# Shaping a minibinder against the exodeoxyribonuclease 7 small subunit

The target is the exodeoxyribonuclease 7 small subunit from Alphaproteobacteria.

Target sequence: MAAADTLPPEIAELSFEDALKQLEQIVRKLESGEARLEEAIEDYERGALLRRHCERKLAEAKAKVERIVLGGDGRPAGLEPVDPE

Starting binder: PDLEEKLDVAAKEVDEVSKEIEEAAEKADDGDREGAKLLAKLLREEIRYFKKFKQLKKELKALEASD

Modelled complex:
């Protein structure tokens, strides 16, 4: 397990939708077989980073829903009104 | 209720595919052409699971608004 699990800023800033779109483009390129070996290696590495980003987004959403459904563990925090933005 | 179950299923599906992807990546690293094809196919499957999650994000947003 890597001691530091940090994503490059250009990937970490992507929305889930944008990251998924880029991942799909990489897979399409790999399926076509048009990439040179060096480019294919770079594409696989970028793809792994994109997958990690998407997995984190999914895990965050799952944890958030679990908190909502479970009704909170007795978190009596006085919640302030949430800004729409 | 349904949203939590759907997210849990999606997370499990992604975990299963991620394990297969790592195994296929090892075969592709060895220069195995069959491993490289399997890797591309598994990545395609993982994308399908992520698309399910994308759809679930809309439901999560609606749930947050109701809360």
């Amino acid at each position: 397990m890597a001691a530091a699990d940090t994503l490059p800023p250009e990937i970490a800033e992507l929305s889930f939708e944008d990251a998924l779109k880029q991942l799909e483009q990489i897979v399409r390129k790999l399926e076509s077989g048009e990439a040179r070996l060096e480019e294919a290696i770079e594409d696989y590495e970028r793809g792994a980073l994109l997958r990690r980003h998407c997995e984190r987004k999914l895990a965050e959403a799952k944890a958030k829903v679990e908190r909502i459904v479970l009704g909170g563990d007795g978190r009596p925090a006085g919640l302030e009104p949430v800004d729409p933005e | 209720p349904d949203l939590e179950e759907k997210l849990d299923v999606a997370a499990k599906e992604v975990d299963e595919v991620s394990k297969e992807i790592e195994e296929a990546a090892e075969k592709a690293d060895d220069g195995d052409r069959e491993g490289a094809k399997l890797l591309a196919k598994l990545l395609r499957e993982e994308i399908r699971y992520f698309k399910k999650f994308k759809q679930l994000k809309k439901e999560l947003k609606a749930l947050e608004a109701s809360d």

All structures and outcomes here come from computational predictions of the interface, not from measurements.

## Step 1: K51Y

K51Y, in the binder's second helix, performs about as well as the starting design in silico. The lysine forms a salt bridge with target E24, whereas tyrosine hydrogen-bonds to E24 and rests against it and target L20. The trade appears even, and K51 stays.

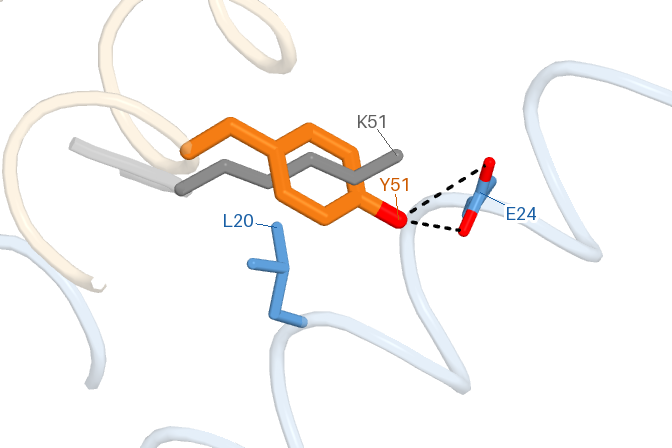
K51Y beside target L20 and E24, with the old side chain gray, the new one orange and target residues blue. Dashes in these pictures mark polar contacts in a single prediction; some don't hold up in repeat predictions, and the text doesn't count them.

## Step 2: L63F

L63F, late in the second helix, also comes out level with the start. Leucine touches target I68, while phenylalanine finds no lasting partner, suggesting that this contact matters little. The mutation is set aside.

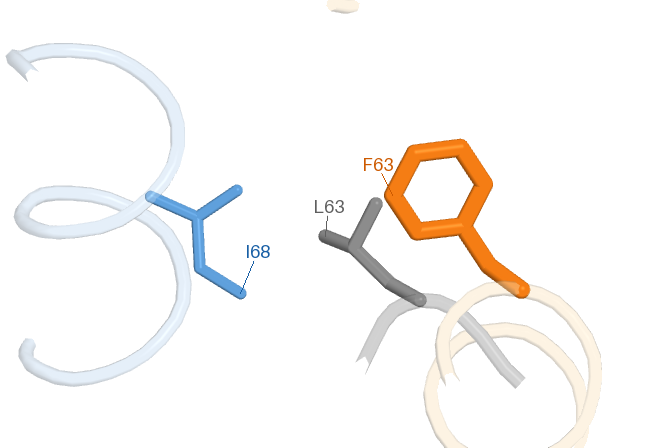
L63F with target I68.

## Step 3: E4K

E4K, in the first helix, makes no clear difference in silico. Glutamate lies against target V65, near the negative charge of target E66. Lysine touches both and removes the like-charge pairing, but that alone is not enough, so E4 remains.

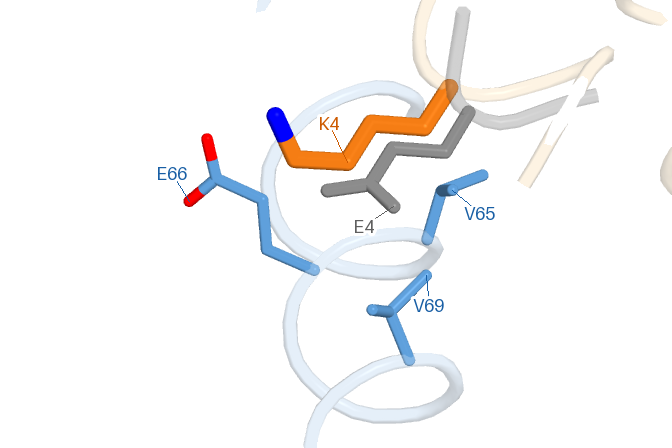
E4K with target V65, E66 and V69.

## Step 4: L43M/D67Q

L43M/D67Q outperforms the start in silico and becomes the best design so far. In the second helix, L43 meets only target V27, while the longer, flexible methionine also reaches target L30, Y44 and R51. At the binder's tail, D67 has no stable contact, and glutamine just grazes target I68. Methionine's broader packing is a plausible cause, though neither mutation is tested alone.

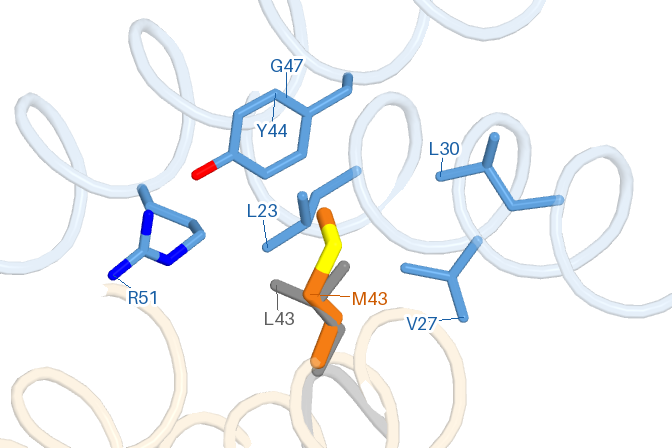
L43M among target V27, L30, Y44 and R51.

## Step 5: K51Y

On this new background, K51Y roughly matches the best design so far. Tyrosine again replaces the salt bridge to target E24 with a hydrogen bond and packing against target L20 and E24. It is not kept.

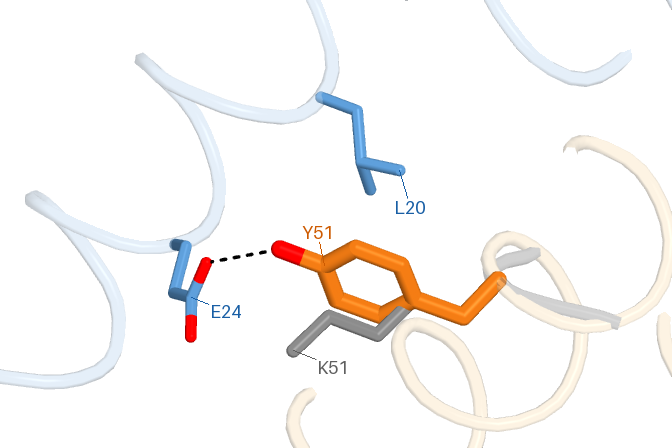
K51Y near target L20 and E24.

## Step 6: D29F

With D29F, the binder outperforms the best design so far in silico, and the mutation is carried forward. The first-helix aspartate has no lasting target contact, but phenylalanine settles against target L37, A40, I41 and Y44. Binder I21 also gains contact with target Y44, while binder E4 loses one with target V69. Covering a largely nonpolar patch with an aromatic ring probably explains the gain.

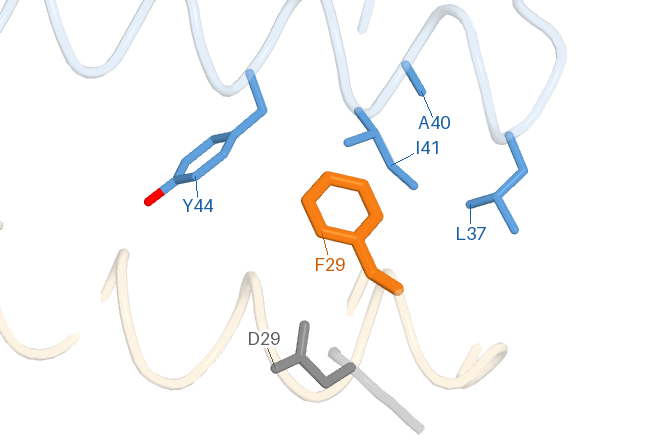
D29F with target L37, A40, I41 and Y44.

## Step 7: L7K/R44F

L7K/R44F underperforms by a wide margin in silico and is dropped. Beforehand, first-helix L7 sits against target V65, and second-helix R44 touches target V27 and forms a salt bridge with target E31. The variant cannot be placed reliably on the target, so its contacts are unknown. Putting a charge at a nonpolar contact, removing a salt bridge, or both could be responsible.

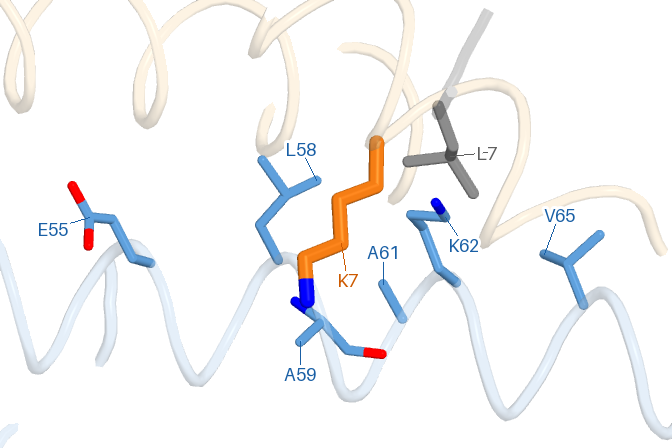
L7K overlaid on the earlier design's pose, near target L58, K62 and V65.

## Step 8: D2T/E4L

D2T/E4L greatly outperforms the best design so far in silico, and both mutations are kept. Binder position 2, in the opening loop, has no steady target contact before or after. Leucine at position 4 lies against target V65 and E66, without glutamate's like charge. Added nonpolar packing and less negative charge near an acidic residue may both help, but the contacts do not explain so large a gain or divide the credit.

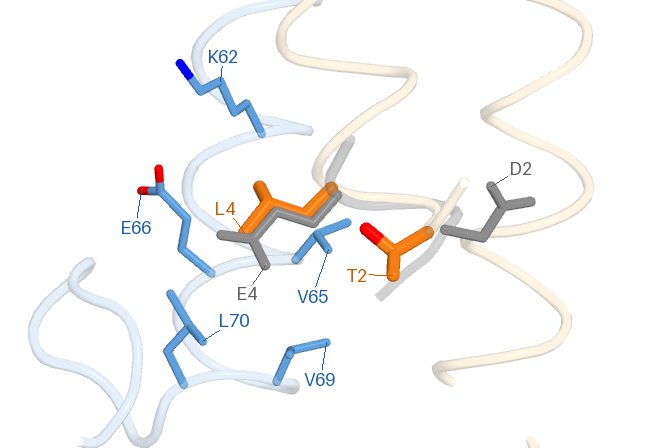
D2T/E4L with target K62, V65, E66, V69 and L70.

## Step 9: L4F/F29P

The pair L4F/F29P underperforms in silico and is discarded. Phenylalanine at binder position 4 retains target V65 and E66 and adds target K62. Proline at 29, however, gives up the whole patch of target L37, A40, I41 and Y44, and may also distort the helix. That loss is the likelier cause, although it is not isolated.

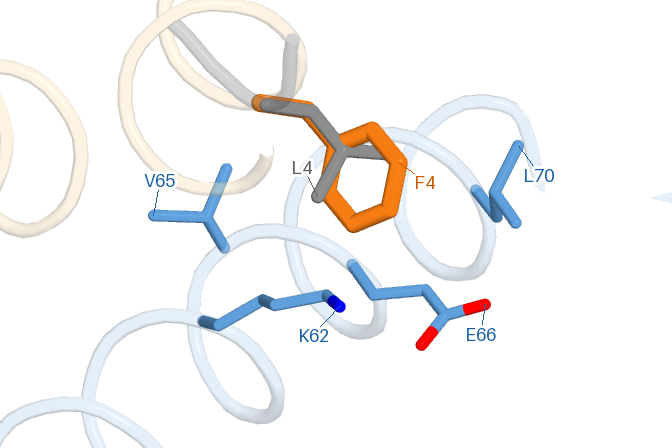
L4F beside target K62, V65, E66 and L70.

## Step 10: L4I/E64Q

L4I/E64Q also underperforms the best design so far, so neither mutation stays. Isoleucine keeps leucine's partners and adds target V69 and L70. In the second helix, glutamine loses the packing and salt bridge that E64 makes with target K64. Binder L60 also parts from target A61 and K64, and binder L63 from target I68. This end of the helix seems to loosen, though either mutation could contribute.

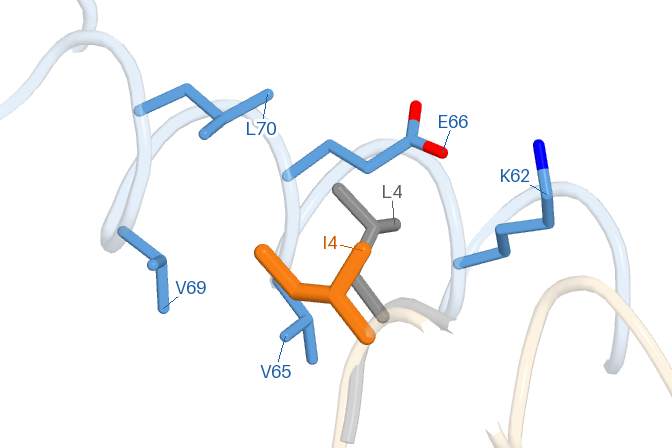
L4I with target K62, V65, E66, V69 and L70.

## Step 11: K51Y

Applied once more, K51Y leaves computed performance essentially unchanged. Contact with target L20 and a hydrogen bond to target E24 appear to offset the lost salt bridge. Lysine is retained.

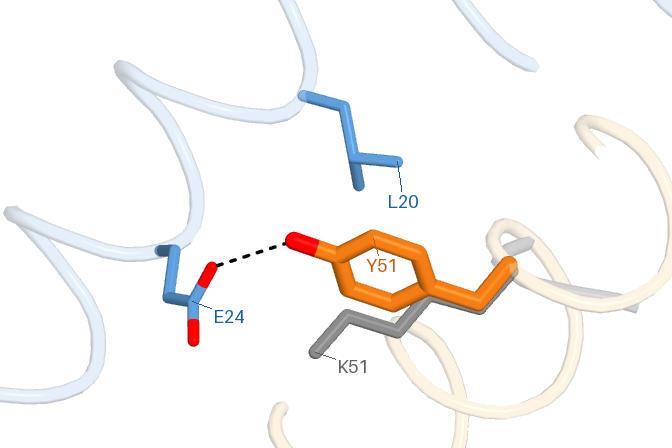
K51Y alongside target L20 and E24.

## Step 12: L4K/K51Q

L4K/K51Q is on a par with the best design so far in silico and is not adopted. Lysine at 4 keeps contact with target V65 but not E66, and binder D8 now lies near that target glutamate's like charge. Glutamine at 51 swaps the salt bridge to target E24 for contact with target L20. Unless the mutations offset each other, leucine itself is not essential at position 4.

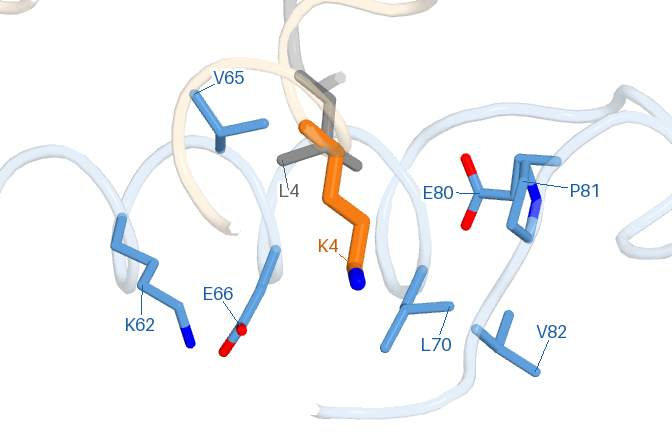
L4K with target residues including K62, V65, E66 and L70.

## Step 13: V14L

V14L, midway along the first helix, underperforms in silico, so valine stays. Valine fits against target E55 and L58, whereas leucine only brushes L58. Binder D8 and A11 lose their packing against target K62 and L58, respectively, and binder S18 loses its hydrogen bond to target E55. The larger side chain probably disturbs a close fit along the helix.

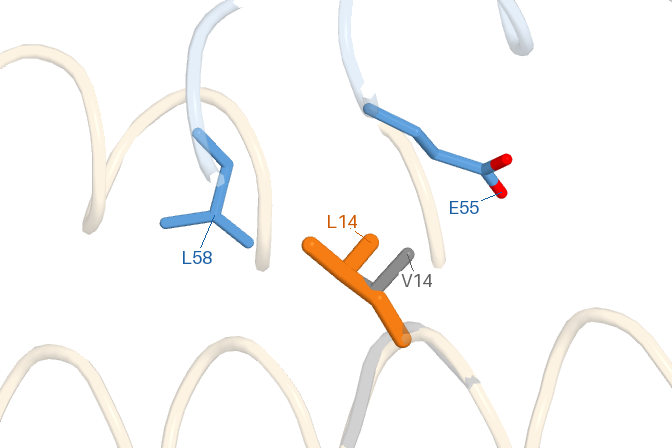
V14L with target E55 and L58.

## Step 14: K51H

K51H neither outperforms nor underperforms the best design so far to any clear degree, and is left out. Histidine touches target L20 and hydrogen-bonds to target E24 in place of lysine's salt bridge. Binder R44 also loses its bridge to E24, which suggests that charge pairing with this glutamate is replaceable.

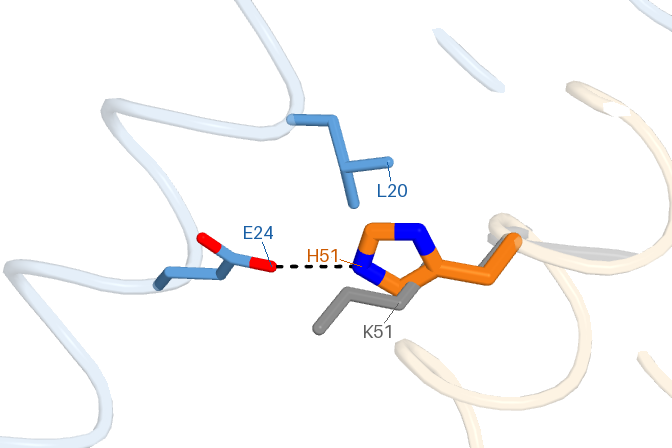
K51H near target L20 and E24.

## Step 15: A10L

A10L, in the first helix, outperforms the best design so far in silico and is carried forward. Alanine and leucine both merely skim target L58, and binder A11 loses its packing against that residue. The contacts do not account for the improvement.

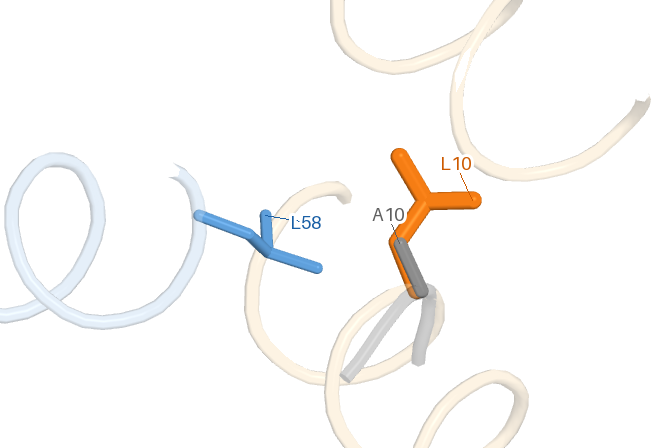
A10L beside target L58.

## Step 16: F50M/F53V

With F50M/F53V, both in the second helix, the binder underperforms in silico, and the phenylalanines stay. F50 contacts target F16, L20, L23, C54 and E55, and methionine keeps all but L23. F53 contacts target F16, K57, L58 and A61, of which valine reaches only F16 and L58. The rings probably fill this surface better, though their separate contributions are unknown.

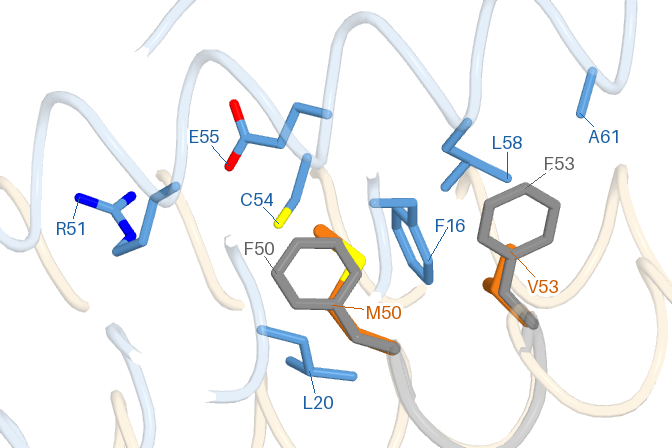
F50M/F53V among target F16, L20, C54, E55, L58 and A61.

## The final design

The best design overall carries D2T/E4L/A10L/D29F/L43M/D67Q. It far outperforms the start in silico, and its interface is predicted with confidence.

Final binder: PTLLEKLDVLAKEVDEVSKEIEEAAEKAFDGDREGAKLLAKLMREEIRYFKKFKQLKKELKALEASQ

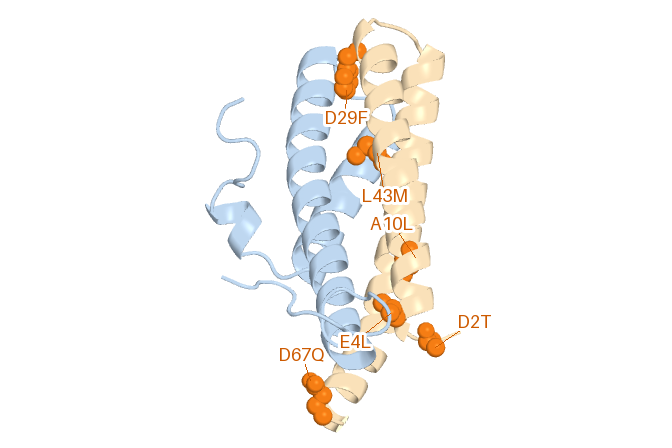
The final complex, with the target pale blue, the binder pale orange and side chains that differ from the start as orange spheres.

## What this target wants from a binder

The predictions favor broad nonpolar coverage of the target's helices. At the center, binder I47 and the aromatic F50 and F53 cover the surface around target F16, L20, L23 and L58. A flexible methionine at binder position 43 spans target V27, L30 and Y44, and an aromatic ring at 29 extends coverage to target L37, A40 and I41. At the other end, binder L3, L4 and L7 gather around target V65. Leucine is also favored at binder position 10, for reasons the contacts leave open.

Around this core, the modelled interface pairs opposite charges: binder D8 with target K62, binder R44 with target E24 and E31, binder E46 with target R51, binder K57 with target E17, and binder E64 with target K64. Binder position 51 tolerates tyrosine or histidine without gain, and replacing the acidic residues at binder positions 2 and 4 together is favored.

The predictions argue against enlarging binder V14 to leucine. On the less direct evidence of paired mutations, they also discourage proline at 29, smaller side chains at 50 and 53, a charge at 7, and removing the charges at 44 and 64.